Reshaping a nanobody against a BYS1 domain protein

The target is a BYS1 domain protein from Lindgomycetaceae, possibly one domain of a longer chain: MRLVAAISAIVAFSLASTAHAAFASVVNQCDTSVWITSTDSKTGPTTQIASTGIWSEALHFDPKTGIAITITTTKDGLWTAASTITYSYTINQASNLVYYDLDMKYGLNAAWTKGQLLVTTPYANCSSISWLHGVPPLDDRTQACQITDILLTLCAPE

The starting nanobody is: QVQLQESGGGLVQAGGSLRLSCAASGRTFDITFMAWFRQTPGKEREFVAAIDWDDGDTLYADSVKGRLTISRGNAKNTVSLQMNVLKPDDTAVYYCAAKAKGSRGAYDYWGQGTQVTVSS

Predicted complex (target, then binder):
């Protein structure tokens, strides 16, 4: 007579939540394509984003520099010093903060003047950045929030 | 801090050649790209050529392709612009520019410029 050993396979379901990845994203609500490049210690690939398109990367830390997401209206604009939006962030893991900033290099392009350049987070108590018609306000400065998604909307409705 | 110094400008007849050089000094270990721009009075600065410091890839403005060549110079931390078959429209102040790691994607360093004058 065989004894059937009931093997209780304890499936140790690892419920260790990996930390939810937070993202830096760009939504293009302008009427033309843009070209986006993320730069840390190295320059990343340039990606074309059509009108209504979205670009994203997971927030990451670079020990040597902050992260710069550059947006141009021409494919080679980053290399040719065309009008460039610089959407930058850095994270501080010890304080659980993301710092974010908006800047413009090489002058204002008409493509950026529709509506506003708007940086937002999911948290209402964290400051947005709003550049009406692509023009920085007088009190423009770096903002901070707890580590979370940060979103730049190009040509956002006012 | 990085300093850039251009040299090799001057007066040349149309159809002639010049070789510009740009030397970088200071904290040059982090340079990733070097480029040439040019400007005539009253106009916006114009891109000419760029070179990726790591892999040597180049980019040229359409107006200069086949006539101007950017390359790494013989000395460390230098870039050269070989300018052939020069035209009066090439008359400008030529500026060297450099990107460093962590530059937020922009050219952070600019030279003082060197004048190139092409007479007809």
């Amino acid at each position: 007579m065989r004894l059937v050993a009931a093997i209780s396979a304890i499936v140790a379901f690892s419920l260790a939540s990996t930390a939810h990845a937070a993202f830096a994203s760009v939504v293009n609500q302008c009427d033309t394509s843009v070209w986006i490049t993320s730069t840390d210690s190295k320059t990343g690939p340039t990606t074309q984003i059509a009108s209504t398109g979205i670009w994203s990367e997971a927030l990451h830390f670079d020990p040597k520099t902050g992260i710069a997401i550059t947006i141009t209206t021409t494919k080679d604009g980053l290399w040719t010093a065309a009008s460039t939006i610089t959407y930058s962030y850095t994270i501080n893991q010890a304080s659980n903060l993301v710092y974010y900033d908006l800047d413009m290099k090489y002058g204002l392009n008409a493509a950026w003047t529709k509506g506003q350049l708007l940086v937002t987070t999911p948290y209402a108590n964290c400051s947005s950045i709003s550049w009406l018609h692509g023009v920085p306000p007088l009190d423009d400065r770096t903002q901070a929030c707890q580590i979370t998604d940060i979103l730049l909307t190009l040509c956002a409705p006012e | 801090q990085v300093q850039l110094q251009e040299s090799g400008g001057g007066l040349v007849q149309a159809g002639g050649s010049l070789r510009l050089s740009c030397a970088a000094s200071g904290r040059t270990f982090d340079i990733t790209f070097m480029a040439w721009f040019r400007q005539t009075p009253g106009k916006e600065r114009e891109f000419v050529a760029a070179i990726d410091w790591d892999d040597g890839d180049t980019l040229y403005a359409d107006s200069v392709k086949g006539r101007l060549t950017i390359s790494r110079g013989n000395a460390k931390n230098t870039v050269s612009l070989q300018m052939n078959v020069l035209k009066p429209d090439d008359t400008a102040v030529y500026y060297c520019a450099a990107k460093a790691k962590g530059s937020r994607g922009a050219y952070d360093y600019w030279g003082q410029g060197t004048q190139v004058t092409v007479s007809s």

The site combines a helical patch of the target, L78, W79 and T80, with loop residues such as S41, K64, D76, A81 and Y106, and strands bearing T39, A68, T84 and K105. At the start, binder F33, F37, F47, L59 and Y107 gather around target W79, T80 and A81, while binder R104 reaches the strands. Numbering runs sequentially along each chain and follows no antibody scheme.

All structures and outcomes here are computed, and none has been checked by experiment. Each variant is made from, and compared with, the best design so far, called the template.

The framework substitution L59F gives a large predicted loss. Leucine rests against target D76 and W79, whereas the variant cannot be placed reliably on the target. A rigid ring may be too large for this space. The template is unchanged.

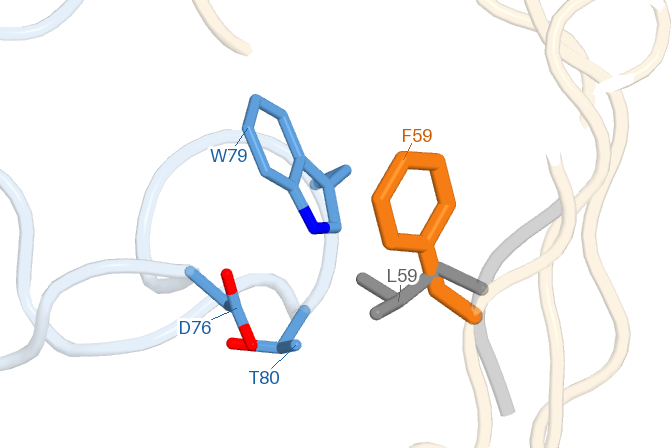
L59F is shown with target D76, W79 and T80, with the old side chain gray, the new one orange and target residues blue. Dashes in these pictures mark polar contacts in a single prediction; the description keeps to bonds found in a majority of the models.

G102D, in CDR3, brings a predicted gain and enters the template. Glycine only grazes target D40 and T65, and aspartate makes no consistent contact, so the contacts do not explain the improvement.

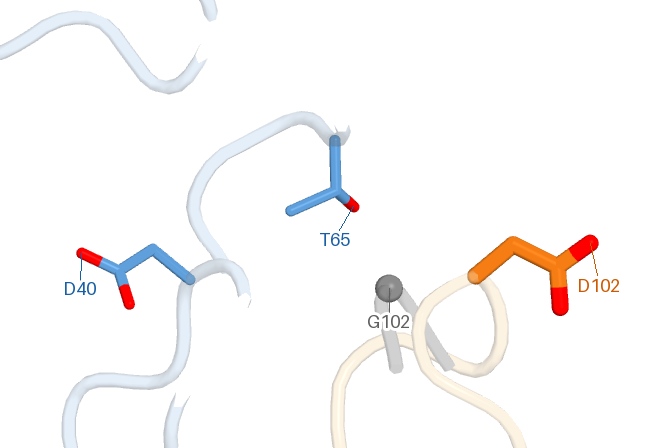
G102D is shown with target D40 and T65.

With T58L, in CDR2, the prediction is essentially unchanged. Both side chains merely brush target W79, which suggests that extra hydrophobic surface has little to cover here. Binder K101 gains a contact with target S41, but the template keeps T58.

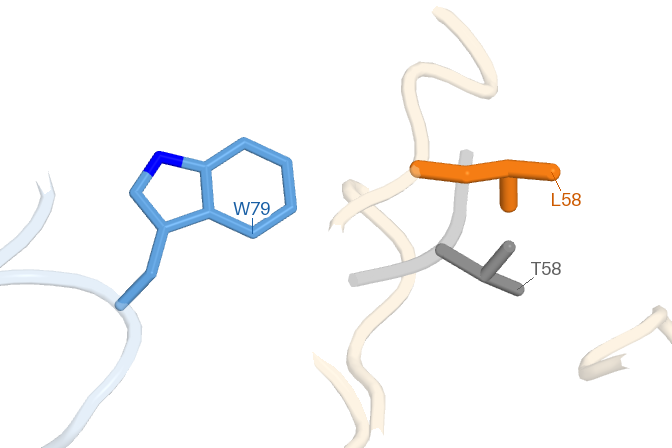
T58L appears beside target W79.

Combining L59F with R104N and Y107N in CDR3 produces a large predicted loss. The nanobody adopts a different pose, with F59 against target T80. Neither asparagine holds a contact, so the salt bridge from R104 to target D101 disappears, as do the interactions of Y107 with target W79, A81 and Y106. L59F is already harmful alone, leaving the cost of the asparagines uncertain.

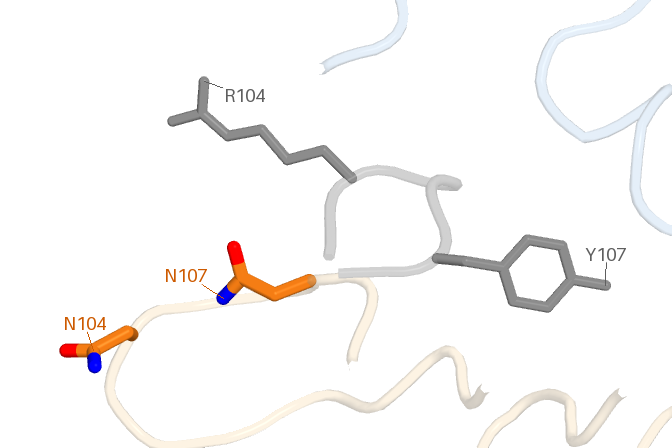
R104N and Y107N are shown with the template laid onto the variant's pose.

Y107G alone causes a large predicted loss. In the template, tyrosine lies against target W79, A81 and Y106, hydrogen bonds to the W79 backbone, and uses its own backbone to bond to Y106. With glycine, no dependable pose emerges. Removing the side chain probably both empties a central space and loosens the loop.

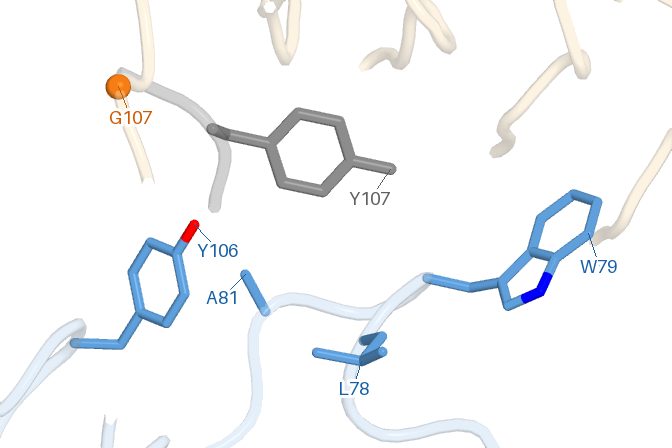
Y107G is laid onto the template's pose, with target L78, W79, A81 and Y106.

A large predicted loss follows D52F in CDR2. Aspartate sits at the edge of target W79, scarcely touching it, and the variant has no well-defined placement. An aromatic ring can be a good partner for tryptophan, but this position may lack room for one.

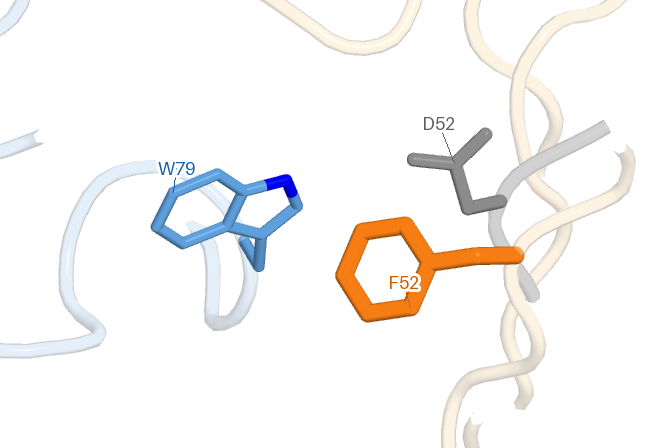
D52F is drawn with target W79.

A106L, in CDR3, yields a predicted gain. Alanine contacts target K105, and leucine keeps that contact while also reaching target T84. Polar residues offer nonpolar surface too, in the methyl group of threonine and the hydrocarbon stem of lysine, and the longer side chain plausibly covers more of it. The template now carries G102D and A106L.

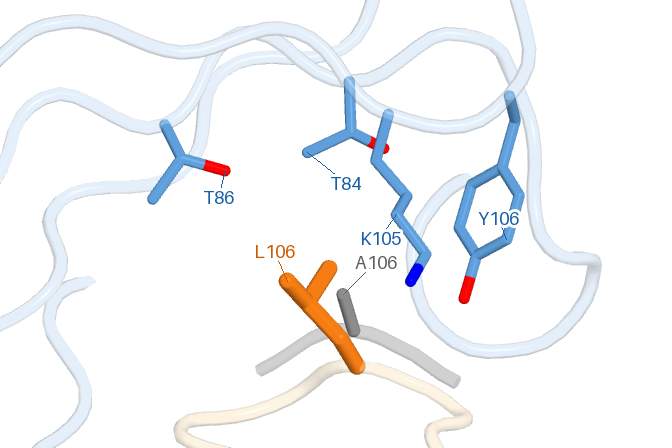
A106L is shown among target T84, T86, K105 and Y106.

Together, L59Y, R104L and L106H lead to a large predicted loss. In the template, L59 meets target D76 and W79, R104 lies along G66 and A68, and L106 covers T84 and K105. The variant's pose is unresolved. A ring at position 59 recalls L59F, although any of the substitutions could contribute.

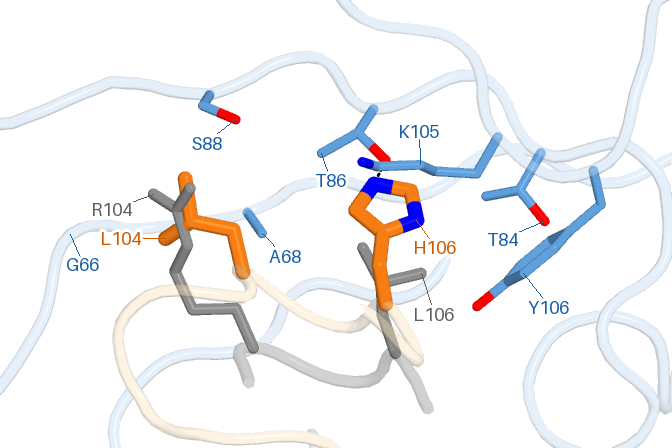
R104L and L106H appear with target G66, A68, T84, T86, S88, K105 and Y106.

For F33E in CDR1, joined by L59I and L106I, the result is a large predicted loss. No reliable pose remains to replace the contacts of F33 with target W79, L59 with D76 and W79, and L106 with T84 and K105. Glutamate may be costly beside the tryptophan ring, and isoleucine branches closer to the backbone than leucine, but these effects cannot be separated.

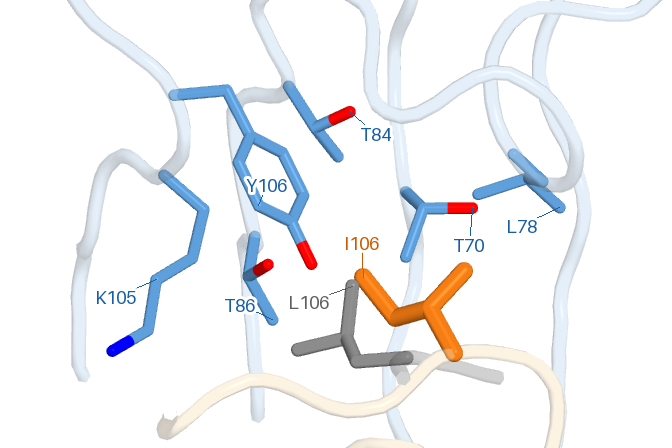
L106I is drawn with target T70, L78, T84, T86, K105 and Y106.

Y107W results in a large predicted loss. Tryptophan preserves the tyrosine's contacts and adds a hydrogen bond to the backbone of target L78, while binder K99 and W110 gain contacts with target W79 and A81, respectively. However, binder F47 and A50 lose their packing against W79, and L59 parts from target D76. The larger ring seems to shift the interface, adding local contacts at the expense of the wider fit.

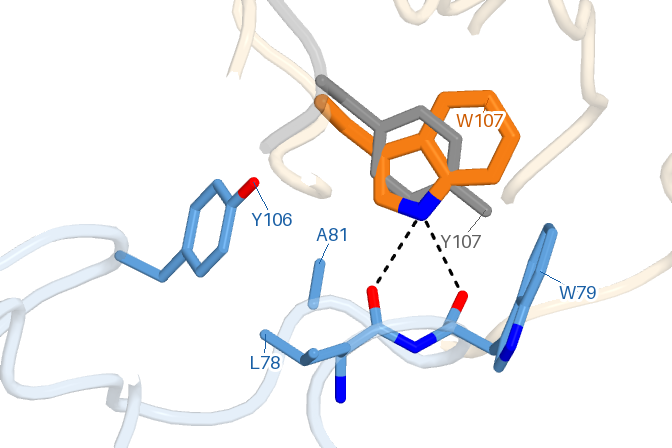
Y107W is shown with target L78, W79, A81 and Y106.

With Y107M, the predicted loss is also large. The tyrosine's network around target W79, A81 and Y106 gives way to an uncertain placement. Methionine is hydrophobic but has neither ring nor hydroxyl. Taken with glycine and tryptophan, it suggests that the position depends on tyrosine's particular size, shape and hydrogen bonding.

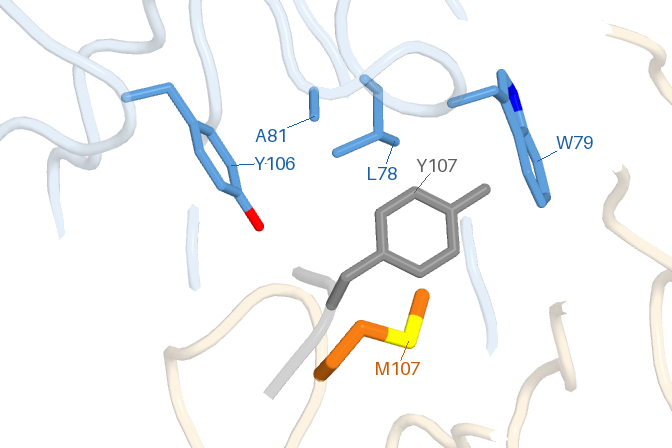
Y107M appears among target L78, W79, A81 and Y106.

D52Y gives a large predicted loss. Aspartate makes only glancing contact with target W79, yet the tyrosine variant finds no convincing pose. Both rings tried here fare alike, pointing to crowding or to a need for the aspartate itself.

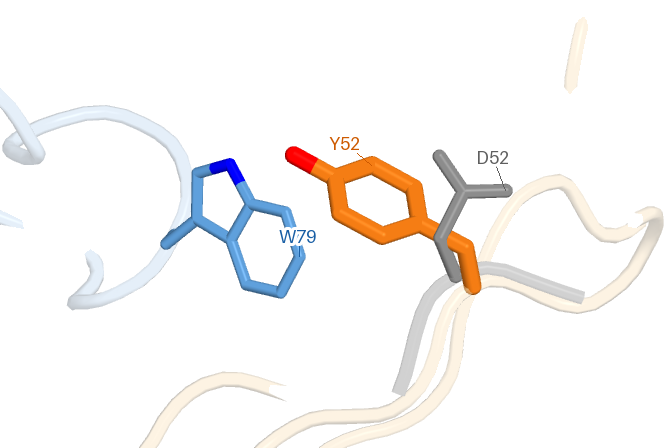
D52Y is laid onto the template's pose beside target W79.

F29D in CDR1, with K101D and R104G in CDR3, produces a predicted gain. K101 only skims target D40 and S41, whereas the new binder D101 sits against S41 and K64 and forms a salt bridge with K64. Reversing the charge plausibly suits that lysine. G104 trades the arginine's packing against target G66 and A68 for faint contacts with T39, A68 and T70, and position 29 makes no lasting contact in either form. No substitution can be credited alone, and all three enter the template.

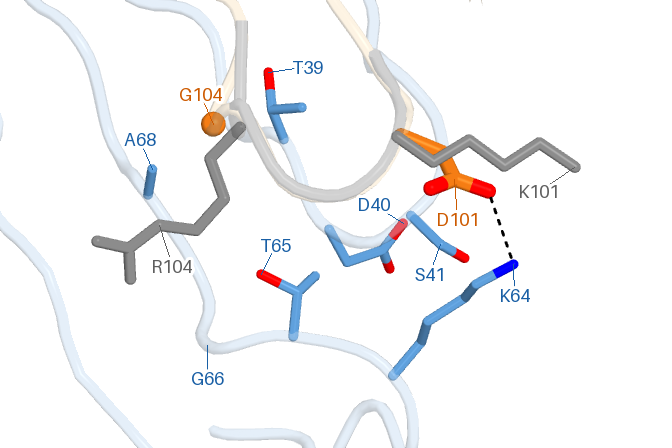
R104G and K101D are shown with target T39, D40, S41, K64, T65, G66 and A68.

The combination of F33I, K99V and A100T brings a predicted gain and is carried forward. I33 touches target W79 more lightly than phenylalanine does, V99 gives up the lysine's hydrogen bond to the backbone of target L78, and position 100 remains without a stable contact. Meanwhile, binder D52 settles against W79. The smaller side chains may let the tryptophan seat differently, though their individual roles are unknown.

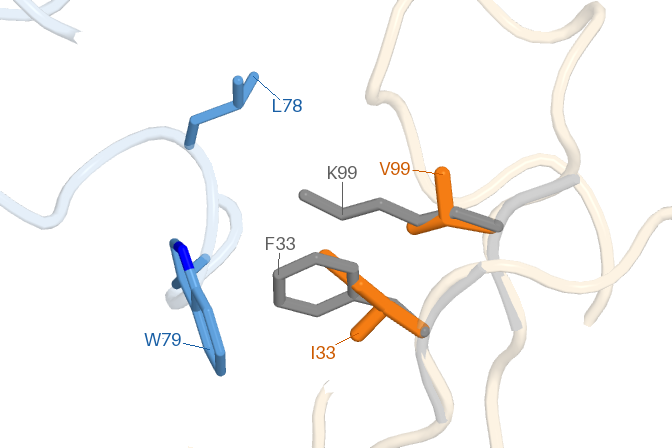
F33I and K99V appear with target L78 and W79.

D29F, D52N and G104R together give a predicted loss. N52 preserves the contact with target W79, F29 makes no consistent contact, and R104 lies against target T39, T65 and A68. Target K64, however, loses both the salt bridge it makes with binder D30 in the template and its packing against binder D101. That disruption may outweigh what the arginine adds.

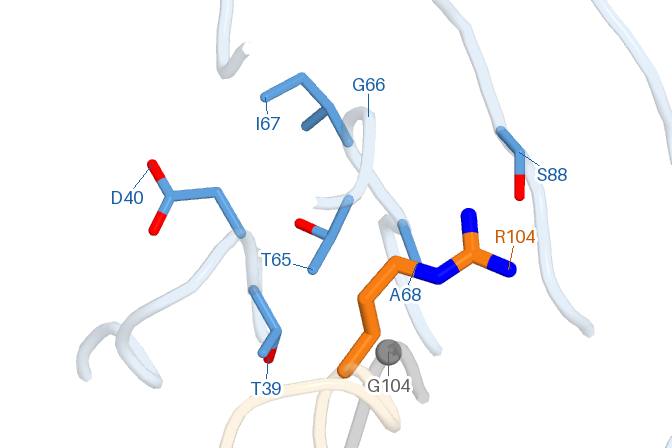
G104R is drawn with target T39, D40, T65, G66, I67, A68 and S88.

G105D, in CDR3, causes a large predicted loss. Glycine lightly brushes target T39 and L78, while aspartate presses against both and against T43, hydrogen bonding to the two threonines. Again target K64 loses its salt bridge with binder D30 and its packing against binder D101. The added side chain probably displaces the loop, so new hydrogen bonds need not mean a better interface.

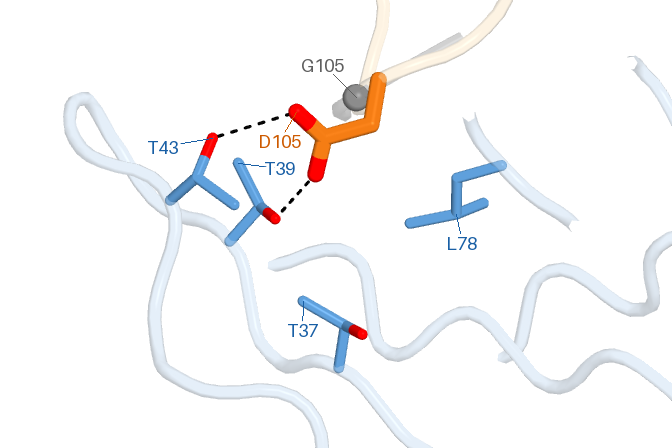
G105D is shown with target T37, T39, T43 and L78.

Making D101Q, G104R and L106A at once leads to a large predicted loss. Q101 hydrogen bonds with target S41 and T65 but lacks the charge for a salt bridge to K64. R104 meets target A68 and bonds to S88, while A106 keeps target K105 but no longer reaches T84 or Y106. The lost charge pairing and packing are both plausible causes, and the template stands.

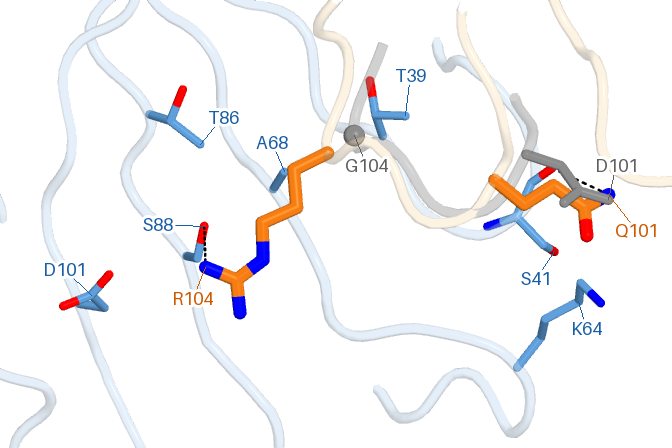
D101Q and G104R appear with target T39, S41, K64, A68, T86, S88 and D101.

The best design carries F29D, F33I, K99V, A100T, K101D, G102D, R104G and A106L. It shows a large predicted gain over the start, and its interface is modelled with confidence. Its sequence is: QVQLQESGGGLVQAGGSLRLSCAASGRTDDITIMAWFRQTPGKEREFVAAIDWDDGDTLYADSVKGRLTISRGNAKNTVSLQMNVLKPDDTAVYYCAAVTDDSGGLYDYWGQGTQVTVSS

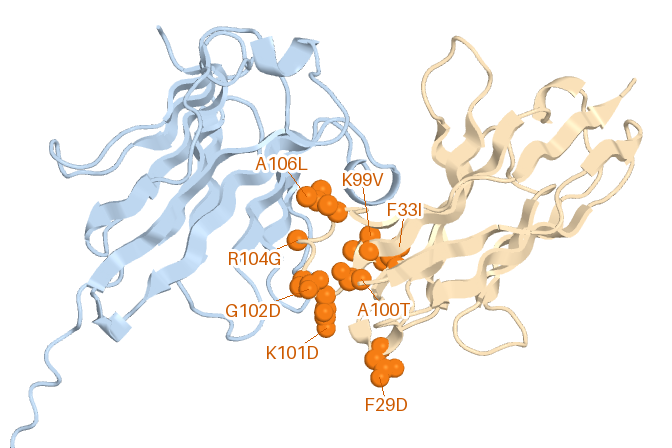
The final complex shows the target in pale blue and the binder in pale orange, with side chains that differ from the start as orange spheres.

The predictions favor a binder that fits closely around target W79 and its neighbors. Binder F47, A50, D52, L59 and Y107 surround the tryptophan, and F37 covers target T80 and A81. Tyrosine is preferred at binder position 107, leucine at 59 and a small polar residue, as in aspartate, at 52. At 106, leucine is favored over alanine and spans target T84, K105 and Y106.

Around this core, the favored design meets the target's lysines with acidic side chains: binder D30 and D101 pair with K64, and D108 with K105. Aspartate is also favored at 102, whose backbone bonds to target T65 in the final model. Glycine suits binder position 105 and probably 104, although 104 is changed only in combinations. The substitutions to avoid are aromatic rings at 52 or 59, replacements for Y107, and added bulk in CDR3 that wins local contacts while loosening those around target W79 or K64.